User: The target is a Mycobacteriales protein of the polyketide cyclase / dehydrase and lipid transport family, and the binder is an antibody Fv. How does the starting design sit on it?

Target: MERLPYIDEHAIAIHASPDDTWSALLRKTCRDPADPTTVPVGFKLEEATAPRRLALKGRHLFAIYRLVFELDPEPHGVRLRALTFAAFPGLRGRMYRALVIGSGGHRVVVRRMLRRVAAQVASPYSHSRQGRRP

Starting design: VH: EVQLVQSGAEVKKPGSSVKVSCKASGGYSGNLVISWVRQAPGQGLEWMGVIVPSEDEINYAQKFQGRVTITADESTSTAYMELSSLRSEDTAVYYCARVSKEHVFWLVLDYWGQGTLVTVSS VL: NFMLTQPHSVSESPGKTVTISCTRSSGSIRDSPVQWYQQRPGSAPTTVIYDAFDRPSGVPDRFSGSIDSSSNSASLTISGLKTEDEADYYCQSFDADEFDYVFGGGTKLTVL

The predicted pose of the binder on its target:
Amino acid sequence: MERLPYIDEHAIAIHASPDDTWSALLRKTCRDPADPTTVPVGFKLEEATAPRRLALKGRHLFAIYRLVFELDPEPHGVRLRALTFAAFPGLRGRMYRALVIGSGGHRVVVRRMLRRVAAQVASPYSHSRQGRRP
Amino acid sequence: EVQLVQSGAEVKKPGSSVKVSCKASGGYSGNLVISWVRQAPGQGLEWMGVIVPSEDEINYAQKFQGRVTITADESTSTAYMELSSLRSEDTAVYYCARVSKEHVFWLVLDYWGQGTLVTVSS
Amino acid sequence: NFMLTQPHSVSESPGKTVTISCTRSSGSIRDSPVQWYQQRPGSAPTTVIYDAFDRPSGVPDRFSGSIDSSSNSASLTISGLKTEDEADYYCQSFDADEFDYVFGGGTKLTVL
């Protein structure tokens, strides 16, 4: 059972294998795609079970959160879900929740992240593209 | 593209108040989040406060608590900053800036107004 | 309550590389993301780096950002320096305890 309140879930259908989707997810979330511990500032890796689940936890200023990516296999690809759980303690947490959730910013950022993963695996010649090398 | 247009320059006496406006237009202006930042002549940037009008939430920098009032009118897409008990050291360019919805920590000021010079002199 | 300290000025020749530091006085530089703003004379600031490492669309890849935990600092690096890069540069972070957008003092970059 999650200790943090549920916030939302966003999902996107990706027409690629779970392994290819997993690789794209790491390229879009990690500074070093070969190392899932290189997660963005403010996050710590909680779980990386390739190619199914990537869970990040941490503290963003006044928020305590978990961001969970799940790859659900489907007949013609993968359903990539991003689940968010967070608490915003105190009066400053209330203001931060307004800034992040109430403004719509969180939805924009998460959906953009999902679309970037989808675009990464849909690109022709994805293995030969130089712009994806670190 | 969001554009932020501020009210014109003002000359004020010590002890008075000034109210600067910031009107957003173009692009997506709904759920606008506005910060106010000032810059004294030849000096750096100093954050004053932020408003999230859709949530009716406002936060002021500690330095300005009690002297600054930030408001907004969503129907006109306009934010306001009023600074009271003006002193000569309040002479500065006052900027409004939008807090980006497109960056993870919501701490990026992605569009800035042109600035409003407020001169406080006797 | 922390401060961000930047050098007052830096200068370098066109085509060379310059690095501008931003040192956090207390707590970790990693506790909050770091932004970099460019301000040309008479103009409002514009963002050149956000979240310590990332460039907004339209910012050339010769602008880059980094973090050094051992010196508790962030850095802006501009390679292939051009005369149009002459500007003031500000780092900015966030003080979560005070809910305060903290700016560095600014660095004047001169391109000789």

Reply: Every structure and binding effect described here is computed rather than measured. H: and L: mark the antibody's heavy and light chains, each numbered sequentially, and target residues have no prefix.

The Fv covers a mostly helical patch and a neighbouring loop. In CDR-H2, H:Val52 lies against Ala98 and Leu99, and H:Glu57 forms a salt bridge with Arg94. CDR-H3 reaches His60, Leu61, Val100 and Val109. In CDR-L3, L:Phe99 rests among Phe62, Arg92 and Met95.

User: What do H:Val99Leu, H:Val104Leu and L:Phe94Ile do in the first round?

Reply: The variant scores above the start and becomes the running best. Both valines only grazed the target, whereas H:Leu99 meets Leu99 and H:Leu104 meets Val100 and Gly105. L:Ile94 keeps the contacts with Leu61 and Phe62. Nearby, H:Phe105 gains backbone hydrogen bonds to His60 and Tyr96, while H:Trp106 leaves Val100 and Gly105. CDR-H3 may be better seated, but no single substitution can take the credit.

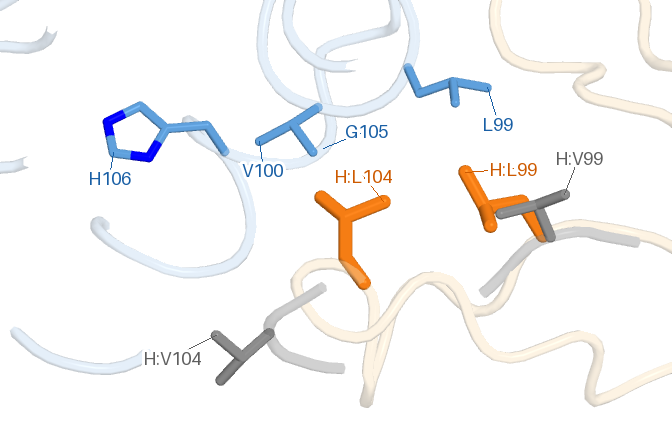
H:Val104Leu and H:Val99Leu near Leu99, Val100 and Gly105, with old side chains in gray overlaid on the new pose, new ones in orange and target residues in blue. Only one of the repeated predictions is pictured each time, with dashes for its possible hydrogen bonds; the text follows the consensus of the predictions, so the two can differ.

User: What about L:Ala96Thr?

Reply: It scores about level with the running best and is not kept. Threonine adds Leu61 to alanine's contact with Phe62, with no evident benefit.

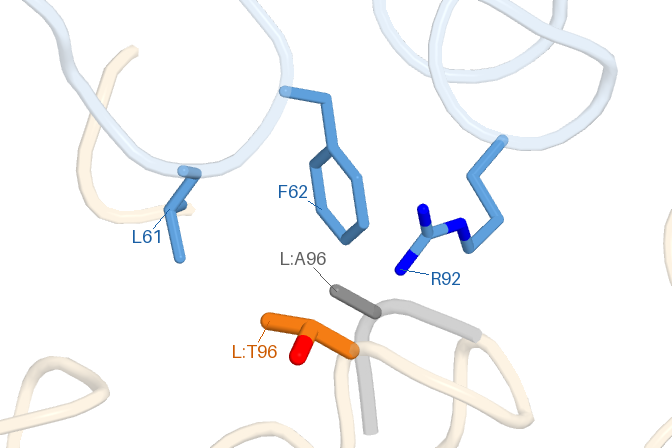
L:Ala96Thr beside Leu61, Phe62 and Arg92.

User: How do H:Glu57His, L:Ser32Arg and L:Ile94Val fare?

Reply: They score far below the running best. Previously, H:Glu57 paired with Arg94, L:Ser32 skimmed Leu61, and L:Ile94 touched Leu61 and Phe62. The variant cannot be placed reliably, so its contacts are unknown and the cause stays open.

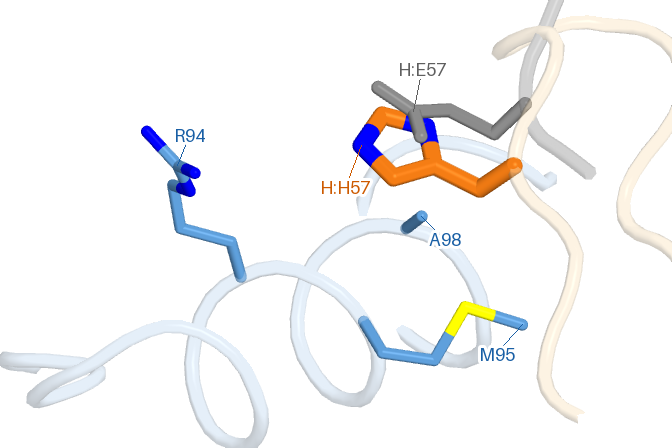
H:Glu57His with Arg94, Met95 and Ala98.

User: And H:Val33Phe, H:Leu99Val and L:Phe99Trp?

Reply: This is a far poorer predicted binder, with no dependable model of the complex. In the running best, H:Leu99 and L:Phe99 both press against the target's Leu99, and H:Val33 just reaches it. Enlarging two side chains while shortening the other may spoil their shared fit.

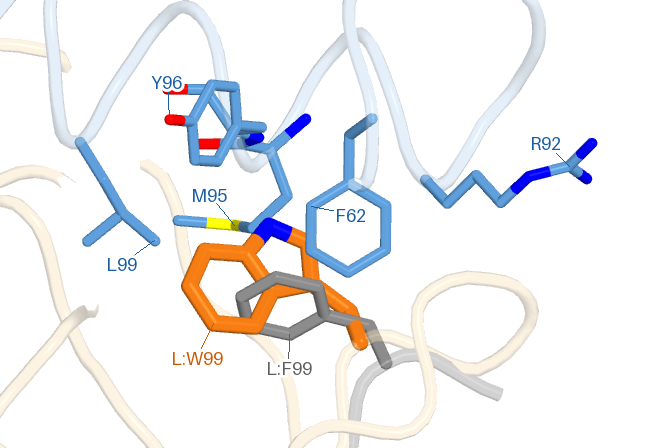
L:Phe99Trp, overlaid on the earlier pose, among Phe62, Met95 and Leu99.

User: What comes of H:Lys101Ser, H:Leu104Phe and L:Ala96Val?

Reply: The combination probably scores below the running best, which stays. H:Phe104 adds His106 and Val109 to leucine's contacts, while H:Phe105 loses Val109. H:Ser101 is as peripheral as the lysine was, and L:Val96 still meets Phe62. The new ring may compete with its neighbour, though that is a tentative reading.

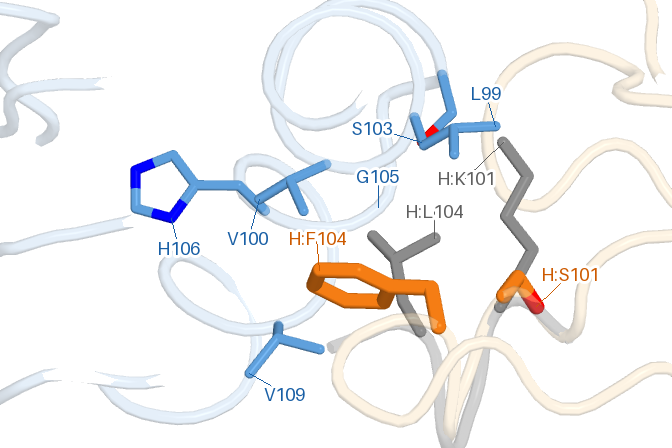
H:Leu104Phe and H:Lys101Ser near Val100, Gly105, His106 and Val109.

User: What does H:Glu55Tyr do alone?

Reply: It gives a poorer predicted binder. Both side chains lie against Ala98 and Gly102, and H:Asn31 even gains a hydrogen bond to the Gly102 backbone, so the contacts do not explain the drop.

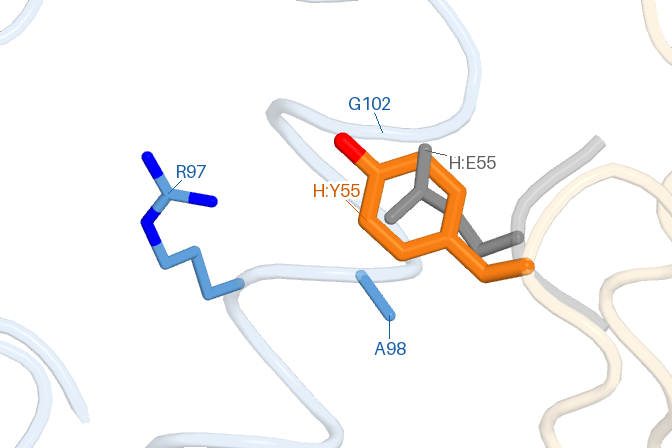
H:Glu55Tyr beside Arg97, Ala98 and Gly102.

User: How about H:Glu57Gln, H:Leu107Trp and L:Ser32Ala?

Reply: That set scores far below the running best and yields no trustworthy pose. H:Leu107 sat among Leu61, Tyr96 and Leu99, where tryptophan may be too bulky. Glutamine also removes the charge facing Arg94, while L:Ser32 had little contact to lose. Their effects cannot be separated.

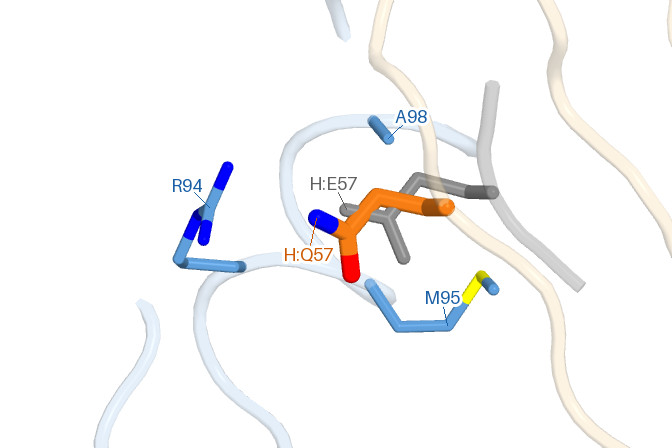
H:Glu57Gln with Arg94, Met95 and Ala98.

User: What happens with H:Val52Glu, L:Pro33Phe and L:Phe99Leu?

Reply: The result is a much poorer predicted binder whose placement is uncertain. All three original residues made nonpolar contacts: H:Val52 with Ala98 and Leu99, L:Pro33 with Leu61, and L:Phe99 with Phe62, Met95 and Leu99. Burying a charge, replacing a rigid proline or losing the aromatic face could each be costly.

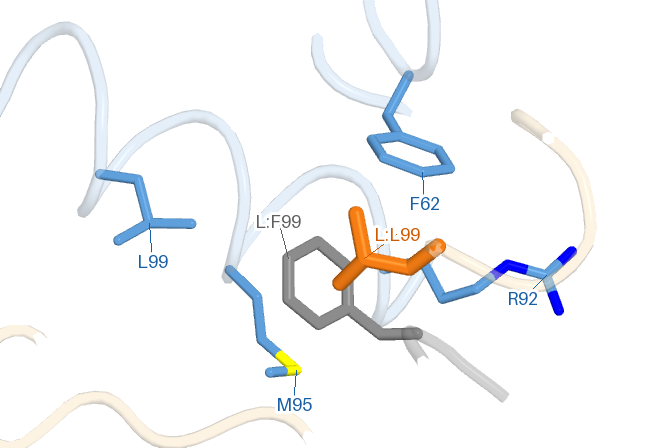
L:Phe99Leu among Phe62, Arg92, Met95 and Leu99.

User: And H:Phe105Ile?

Reply: It scores below the running best. Phenylalanine covered Val100 and Val109 and made backbone hydrogen bonds to His60 and Tyr96. Isoleucine touches His60 and keeps the Tyr96 bond, but loses the other bond and both valines. The ring plausibly supplies packing while helping to position the loop.

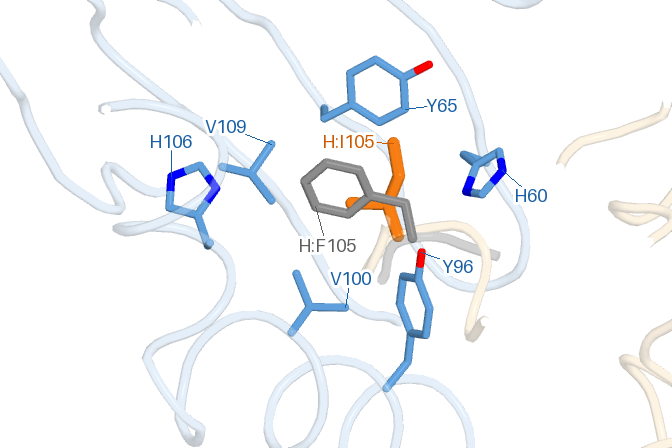
H:Phe105Ile with His60, Tyr96, Val100 and Val109.

User: Where do H:Glu57Gln, H:Trp106Ser and L:Ile94Tyr land?

Reply: They score far below the running best, with no reliable pose to inspect. H:Trp106 only brushed His60, whereas H:Glu57 paired with Arg94 and L:Ile94 lay against Leu61 and Phe62. The lost charge or a bulky, hydroxyl-bearing ring at that nonpolar loop might contribute, but neither is isolated.

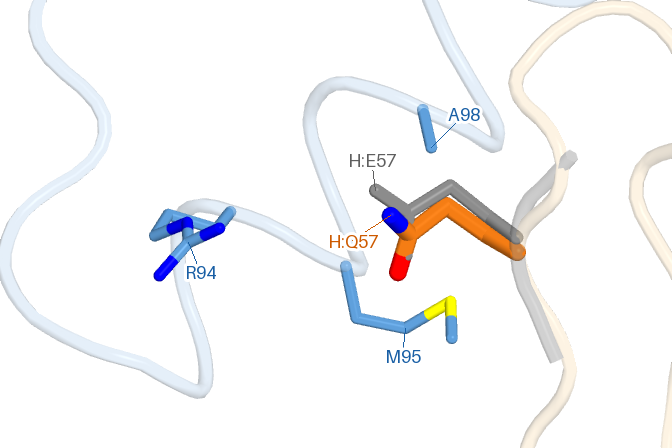
H:Glu57Gln near Arg94, Met95 and Ala98.

User: What of H:Glu57Asp, H:Leu107Asp and L:Phe99Val?

Reply: They make a far poorer predicted binder, again without a credible pose. H:Asp57 keeps its charge but has less reach. H:Asp107 puts a carboxylate where leucine met Leu61, Tyr96 and Leu99, and L:Val99 removes the ring beside Phe62 and Met95. Lost hydrophobic packing is a plausible cause.

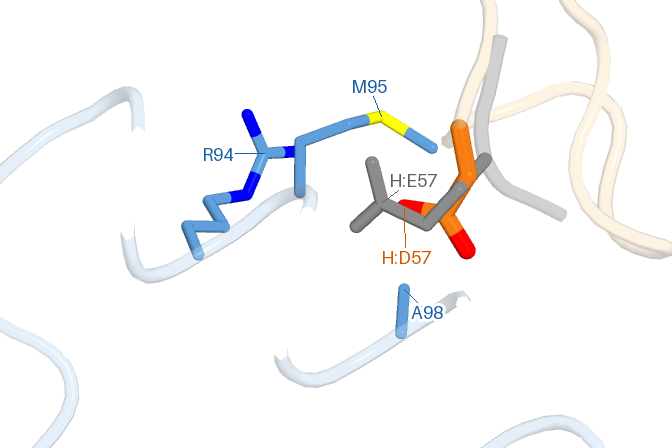
H:Glu57Asp, overlaid on the earlier pose, with Arg94, Met95 and Ala98.

User: How does the round with H:Ser54Gln, H:Trp106Asn and L:Ala96Thr go?

Reply: The variant scores above the running best, and all three substitutions carry forward. H:Asn106 hydrogen-bonds to His60, which tryptophan hardly reached. H:Gln54 gives up serine's hydrogen bond to the Gly102 backbone, L:Thr96 stays on Phe62, and L:Phe99 picks up Arg92. L:Ala96Thr was neutral alone, so the His60 bond is an appealing explanation, though unproven.

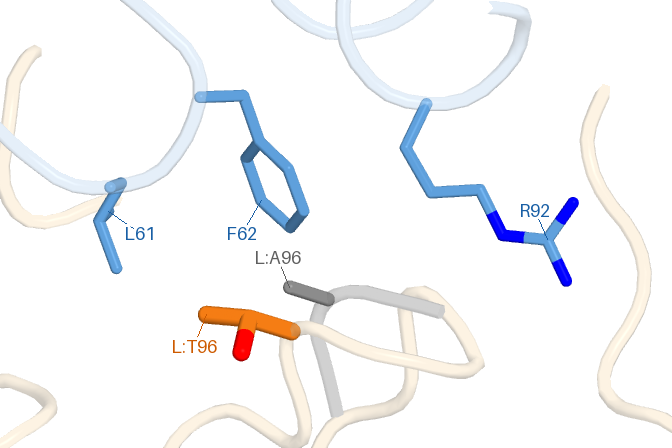
L:Ala96Thr near Leu61, Phe62 and Arg92.

User: What follows from H:Glu57Ser, H:Lys101His and L:Glu98Asp?

Reply: They score about the same as the running best, which stands. The salt bridges from H:Glu57 to Arg94 and L:Glu98 to Arg92 disappear, as does the bond from H:Asn106 to His60. Meanwhile, H:His101 gains Gly105 and a backbone hydrogen bond to Arg112. Either the gains offset the losses, or those polar links matter less than they appear to.

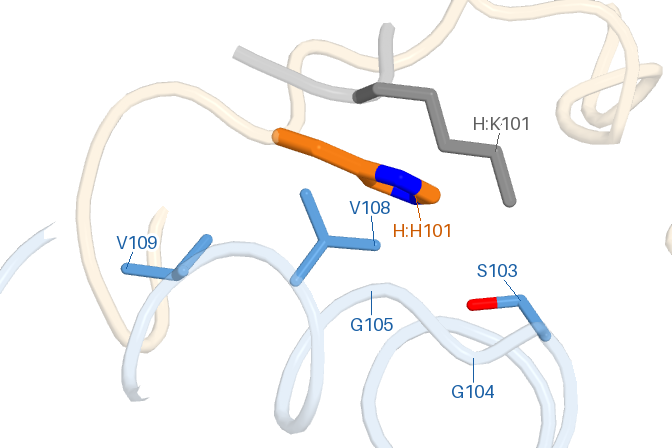
H:Lys101His beside Gly105, Val108 and Val109.

User: And H:Asn106Asp?

Reply: It is a comparable predicted binder, so asparagine stays. The two similarly sized side chains both hydrogen-bond to His60, and the added charge makes no clear difference.

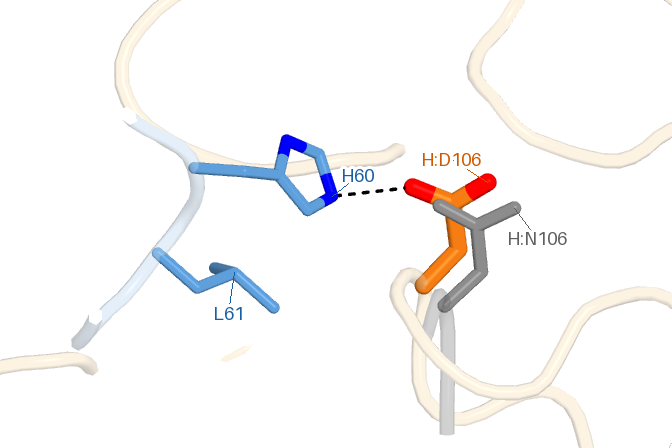
H:Asn106Asp with His60 and Leu61.

User: What does H:Leu104Val do?

Reply: It scores far above the running best and takes its place. Valine, the starting residue here, keeps leucine's contacts with Val100 and Gly105. H:Asn31 and H:Val33 now meet Ser103 and H:Lys101 meets Gly105, although L:Ile94 loses Phe62. The shorter side chain may let the heavy-chain loops settle closer, which suggests that the first round improved despite the leucine at this position.

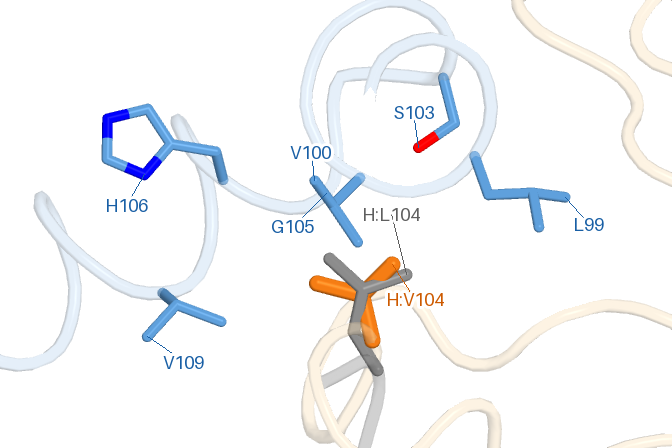
H:Leu104Val near Val100, Ser103 and Gly105.

User: Which design is best overall?

Reply: The one just described, a far better predicted binder than the start, with a confidently modelled interface. It carries H:Ser54Gln, H:Val99Leu, H:Trp106Asn, L:Phe94Ile and L:Ala96Thr.

Final design: VH: EVQLVQSGAEVKKPGSSVKVSCKASGGYSGNLVISWVRQAPGQGLEWMGVIVPQEDEINYAQKFQGRVTITADESTSTAYMELSSLRSEDTAVYYCARLSKEHVFNLVLDYWGQGTLVTVSS VL: NFMLTQPHSVSESPGKTVTISCTRSSGSIRDSPVQWYQQRPGSAPTTVIYDAFDRPSGVPDRFSGSIDSSSNSASLTISGLKTEDEADYYCQSIDTDEFDYVFGGGTKLTVL

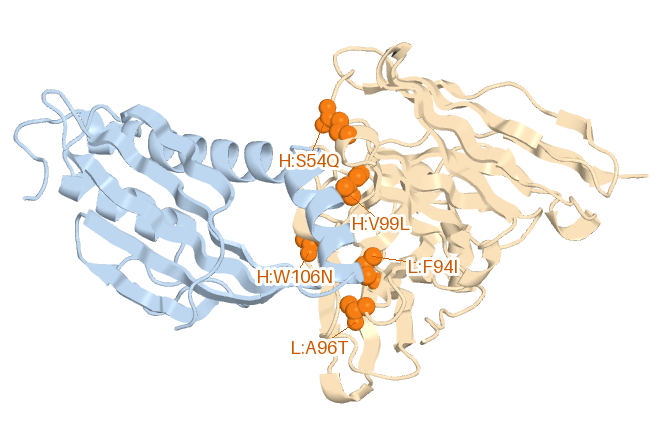
The whole final complex, with the target in pale blue, the binder in pale orange and side chains that differ from the start as orange spheres.

User: What does this target want from a binder?

Reply: The predictions favor closely fitted nonpolar side chains over Leu61, Phe62 and the helical surface from Met95 to Val109. Single substitutions give the clearest preferences: compact H:Val104 over leucine, aromatic H:Phe105 over isoleucine, and H:Glu55 over tyrosine. Beside His60, a small hydrogen-bonding residue fits, either H:Asn106 or H:Asp106.

H:Val52, H:Leu99, H:Leu107 and L:Phe99 surround the target's Leu99, while L:Pro33 and L:Ile94 cover Leu61, though support for these comes only from combined substitutions. H:Glu57 complements Arg94 but is replaceable in at least one combination. The predictions argue against putting charges into the hydrophobic centre or markedly resizing its side chains, and extra contacts alone do not make a better predicted binder.